Fitting a nanobody to a strand surface of DamX

A binding site built largely from β-strands poses a mixed chemical problem: a partner must cover nonpolar side chains while satisfying the backbone groups and charges among them. The site on DamX, a cell division protein from Pseudomonas fluorescens, combines leucines and a tryptophan with polar and basic residues. The binder here is a nanobody, numbered sequentially along its chain rather than by an antibody scheme. All structures and binding effects below are computed, not measured.

Target sequence: MTVAKAAGGSWYAGQPTGNYVVQILGTSSESAAQNFVKEQGGEYRYFKKVLNGKPLYVITYGNFANRDAAVSAIKALPAKVQAGKPWPRTVASVQQELATTR

Starting nanobody: QVKLEESGGGSVQAGGSLRLSCAASGHISDFRGWGWFRQVPGKEREGVARISNYDGYTWYADSVRDRFTISQDNAKNTVYLQMNSLKLEDTAIYYCTLERLYTLDYGKGYEVWGQGTQVTVSS

At the outset, the binder's CDR3 loop runs along target residues L25 to S28, CDR2 meets the target's Y20, Q23 and R67, and CDR1 reaches its L51, K85 and W87. Each step edits the current lead, the best design so far, and is compared with it.

Step 1 pairs S29→I in CDR1 with R50→F in CDR2, for a predicted loss. S29 only grazes the target's K49 and L51, and R50 has no steady contact. The variant has no reliable pose, so the cause remains unclear.

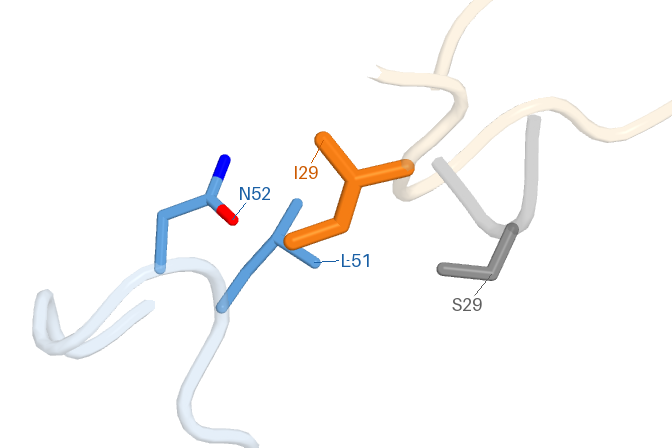
S29→I near target L51 and N52, overlaid on the earlier pose, with the old side chain gray, the new orange and target residues blue. In every panel, a dashed line is a polar contact in that particular model; the discussion ignores those that don't recur across predictions.

Step 2, S52→G in CDR2 with L104→F in CDR3, also gives a predicted loss. S52 brushes the target's W87, while L104 packs against its L25 and T27 and shares a backbone hydrogen bond with G26. The variant cannot be placed confidently, and neither edit can be singled out.

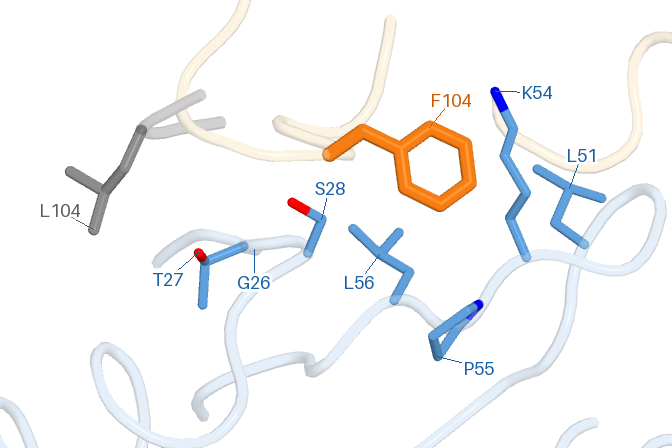
L104→F near target G26, T27 and L56, overlaid on the earlier pose.

In step 3, S29→K leaves predicted binding essentially unchanged. Lysine makes no steady contact, suggesting that the serine's light touch contributes little.

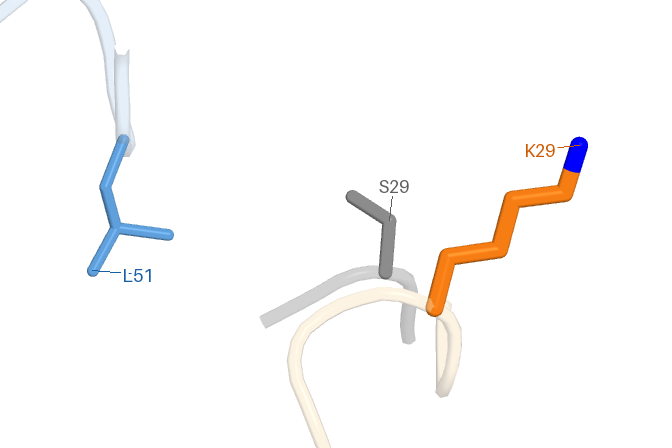
S29→K beside target L51.

Step 4, D105→H in CDR3, is likewise neutral in the prediction. Histidine gives up the aspartate's hydrogen bonds to target T27 and S28. Elsewhere, binder D55 gains packing on target Y20 and binder R32 loses packing on target K85. The missing bonds may be worth little, since water competes for such polar groups.

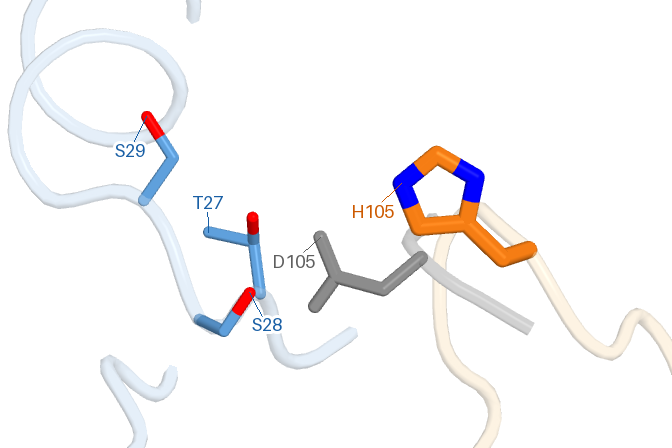
D105→H beside target T27, S28 and S29.

Step 5 combines R32→Q in CDR1 with D105→E and yields a predicted gain. Glutamine keeps the arginine's packing on target W87 but trades its contacts with K85 for a hydrogen bond to Q23. Glutamate preserves the aspartate's contacts. Removing a positive charge beside target K85 may help, though the edits are not tested separately. Both enter the current lead.

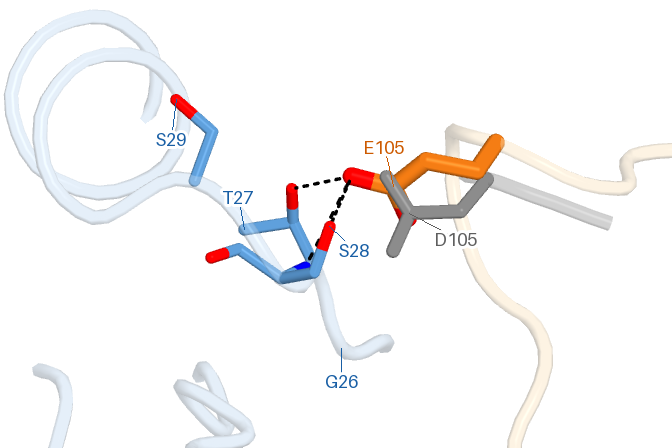
D105→E beside target G26 to S29.

With Y102→R in CDR3, step 6 produces a predicted gain, and the edit is kept. Arginine retains the backbone hydrogen bond to target G26 and the packing on G84, but loses the tyrosine's contact with L25. These contacts do not explain the improvement.

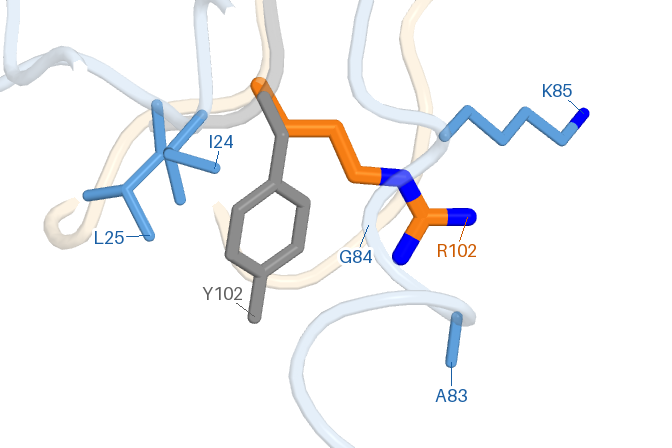
Y102→R near target L25, A83, G84 and K85.

Step 7 makes L104→P, a predicted gain that is carried forward. Proline still touches target L25 but loses the packing on T27 and, consistent with having no amide hydrogen, the backbone bond to G26. Binder E105 also drops a hydrogen bond to target S28. Proline's ring may compensate by restraining the loop in a suitable shape.

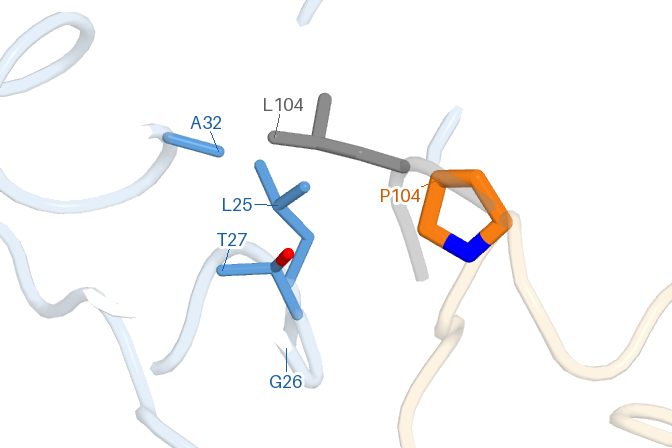
L104→P near target L25, G26 and T27.

Step 8 joins Q32→H to T103→S in CDR3, and the predicted loss is large. Histidine stays against target W87 but loses the bond to Q23. Serine exchanges threonine's packing on target G26 and T27 for a hydrogen bond to the G26 backbone. Binder E99 leaves target W87, while binder E105 regains its bond to S28. The new bonds apparently cannot replace what is lost.

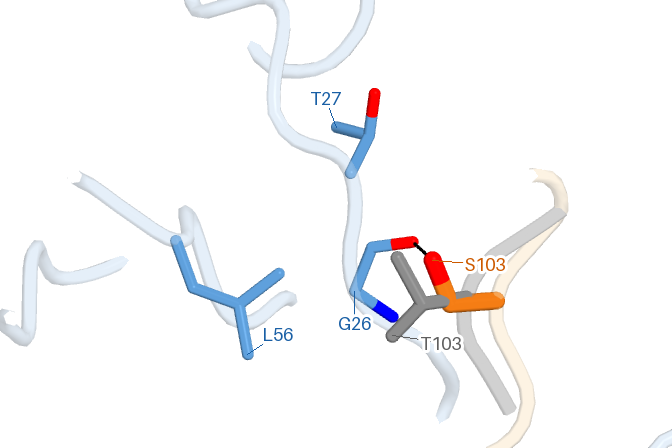
T103→S near target G26, T27 and L56.

Step 9 tries H27→Y in CDR1 and Y57→M in CDR2, with a predicted loss. Either residue at 27 only skims target N52, and methionine, like tyrosine, rests on target R67. Binder D30 even gains a salt bridge to target K49. One possibility is that an aromatic ring suits arginine's flat, charged end better.

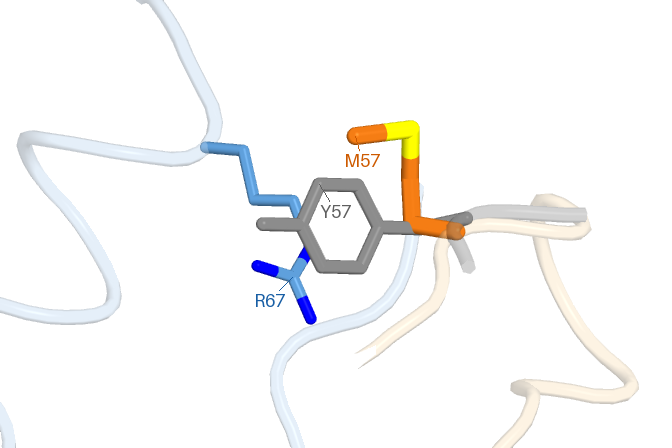
Y57→M beside target R67.

In step 10, R50→K with T103→I brings a predicted gain, and both edits join the current lead. R50, by now packed on target W87, becomes a lysine without steady contact. Isoleucine keeps target G26 and reaches L56 instead of T27, while binder P104 eases off target L25. A nonpolar side chain meeting leucine is a plausible benefit, but the credit belongs to the pair.

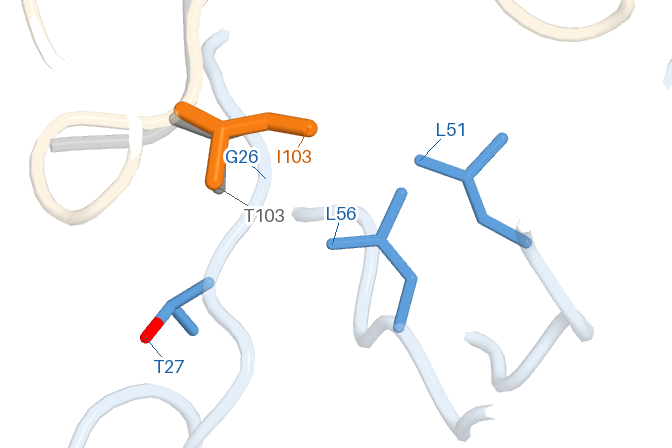
T103→I near target G26, T27, L51 and L56.

Step 11, D55→N in CDR2, causes a large predicted loss. Asparagine keeps the hydrogen bond to target Y20 and touches T90, but loses the packing on Y20 and the salt bridge to R67. The binder's S52 hydrogen bond to target W87 and its E99 salt bridge to K85 also disappear, although its H27 gains a bond to target N52. Because the side chains are similar in size, charge is the likely difference.

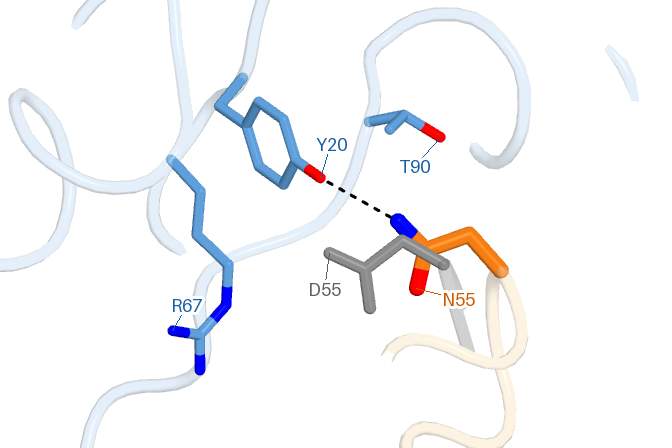
D55→N among target Y20, R67 and T90.

Step 12 introduces P104→N and E105→N, and a predicted loss follows. N104 restores the backbone bond to target G26, but N105 abandons T27 and S28, and binder E99 loses its salt bridge. Since losing contacts at 105 was tolerated earlier, the missing proline may matter more.

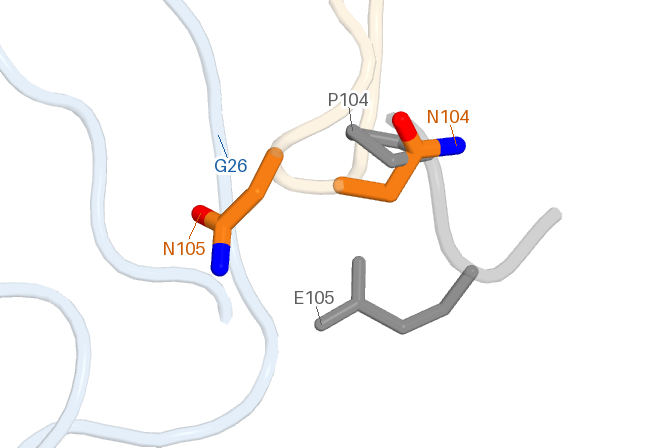
P104→N and E105→N near target G26, with the old binder overlaid on the new pose.

Step 13, Y57→V with Y106→W in CDR3, registers a predicted loss. Valine still meets target R67, and tryptophan packs on target L51, which tyrosine only grazes. However, binder E99 loses its bridge to target K85, and binder L101 loses target V58. Again a ring is removed at 57, though never on its own.

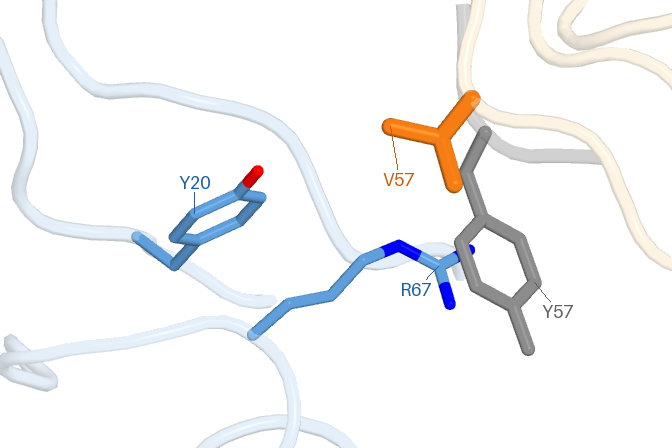
Y57→V near target Y20 and R67.

Step 14 makes S52→R, at a large predicted loss. Serine's hydroxyl bonds to target W87 in the current lead. The variant has no trustworthy pose, but a long cation may be hard to fit between target W87 and R67.

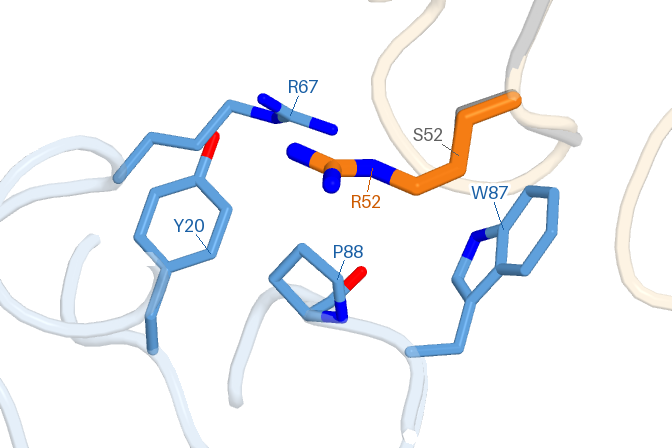
S52→R near target Y20, R67 and W87, overlaid on the earlier pose.

For L101→W in CDR3, step 15 returns a large predicted loss. Leucine packs against target Q23, L25, G26 and V58. Tryptophan keeps Q23 and V58 and reaches L56, but leaves L25 and G26, suggesting that its broad ring cannot sit where leucine does.

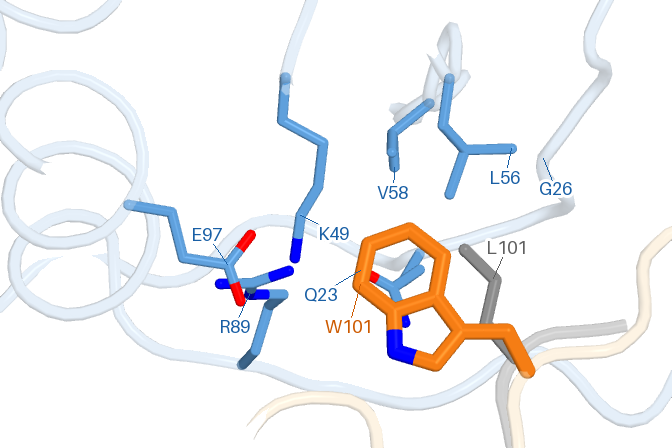
L101→W near target Q23, G26, L56 and V58.

Step 16 couples Y54→R in CDR2 with P104→K, and the result is a large predicted loss. Arginine keeps packing on target W87 and R89 but surrenders the tyrosine's bond to Q23 and contact with S93. It forms a salt bridge to target E97 while bringing like charge close to R89, which may offset that benefit. Lysine touches target L25 and recovers the G26 backbone bond, but binder I103 loses its packing on G26. Either edit could be responsible.

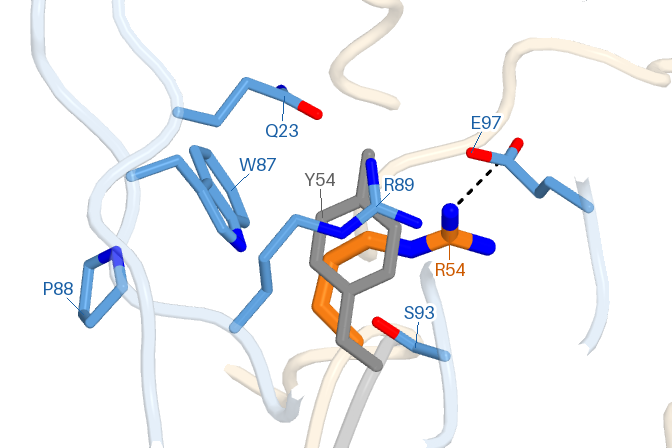
Y54→R among target Q23, W87, R89 and E97.

Step 17, Q32→H with R102→Y, amounts to a predicted loss. Histidine again lacks the bond to target Q23, while tyrosine matches arginine's contacts. Binder D55 shifts from target Y20 packing and the R67 salt bridge toward T90, and binder L101 loses target V58. The result agrees with the earlier preference for arginine at 102, without isolating it.

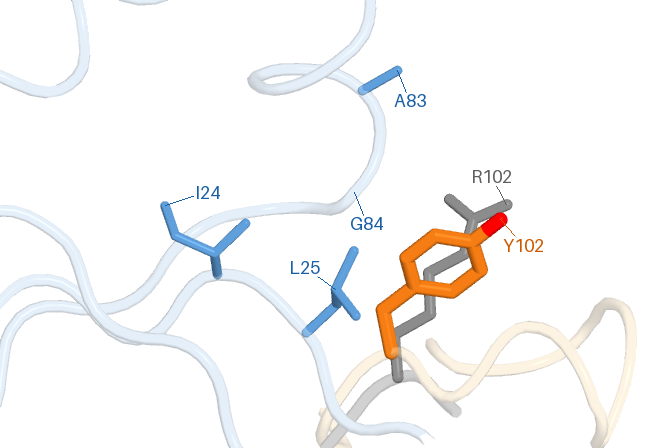
R102→Y near target L25, A83 and G84.

Step 18 applies G33→W in CDR1 and E105→Q, giving a large predicted loss. G33 lies just against target W87, and E105 bonds to target T27 and S28. With no dependable pose, the cause is uncertain, but crowding by tryptophan seems likelier than the modest change at 105.

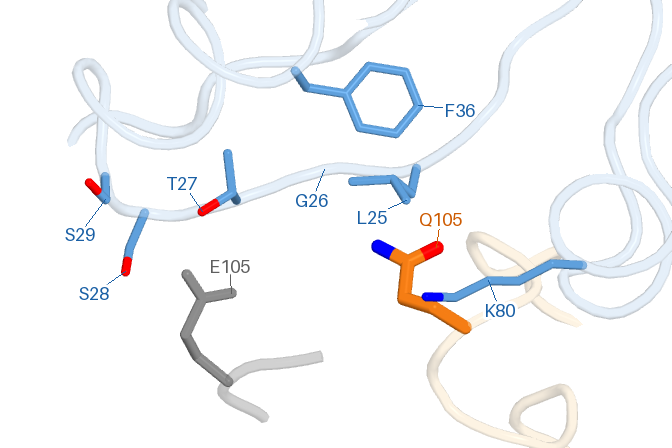
E105→Q near target G26 to S29, overlaid on the earlier pose.

In step 19, D55→F leads to a large predicted loss, and no convincing pose emerges. Phenylalanine can supply neither the hydrogen bond to target Y20 nor the salt bridge to R67. As with asparagine, the missing charge is a likely cause.

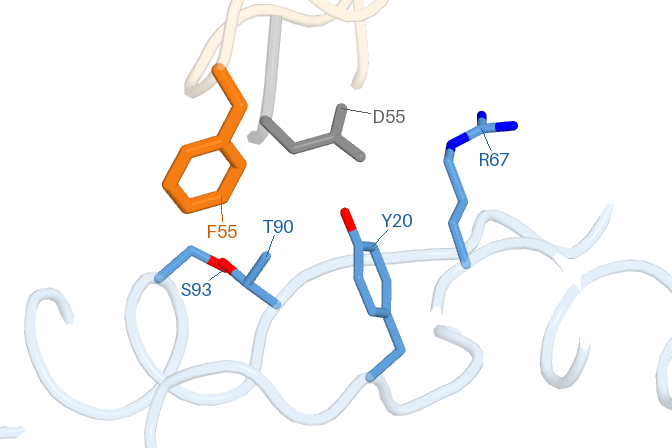
D55→F near target Y20, R67 and T90, overlaid on the earlier pose.

The best design is the one reached in step 10, carrying R32→Q, R50→K, Y102→R, T103→I, L104→P and D105→E. Its interface is modelled with confidence and represents a large predicted gain over the start.

Final nanobody: QVKLEESGGGSVQAGGSLRLSCAASGHISDFQGWGWFRQVPGKEREGVAKISNYDGYTWYADSVRDRFTISQDNAKNTVYLQMNSLKLEDTAIYYCTLERLRIPEYGKGYEVWGQGTQVTVSS

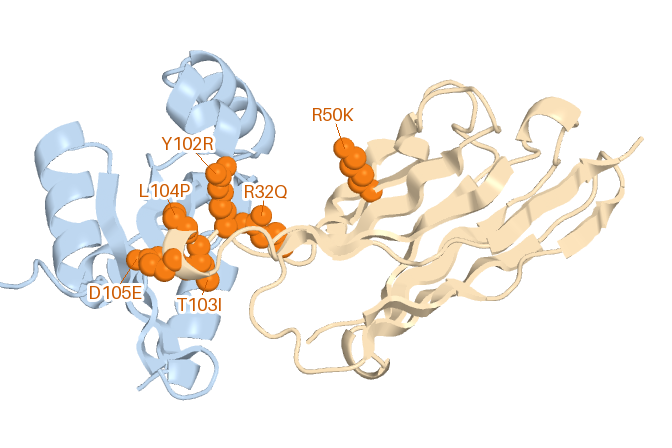
The final complex, with the target pale blue, the binder pale orange and side chains that differ from the start as orange spheres.

The predictions favor a binder with an acid at 55 facing target R67 and Y20, a small hydrogen-bonding residue at 52 beside target W87, and leucine at 101 against target L25, G26 and V58. They prefer arginine to tyrosine at 102, whose backbone pairs with target G26, and proline to leucine at 104. Paired edits lend weaker support to glutamine at 32 and tyrosine at 54, both bonding to target Q23, to an aromatic ring at 57, and to isoleucine at 103 against target L56. Binder E99 and E111 complement target K85, though neither is edited, while positions 29 and 105 tolerate some change. The models argue against neutralizing 55, adding bulk at 52, 101 or probably 33, and assuming that an extra hydrogen bond makes a better interface.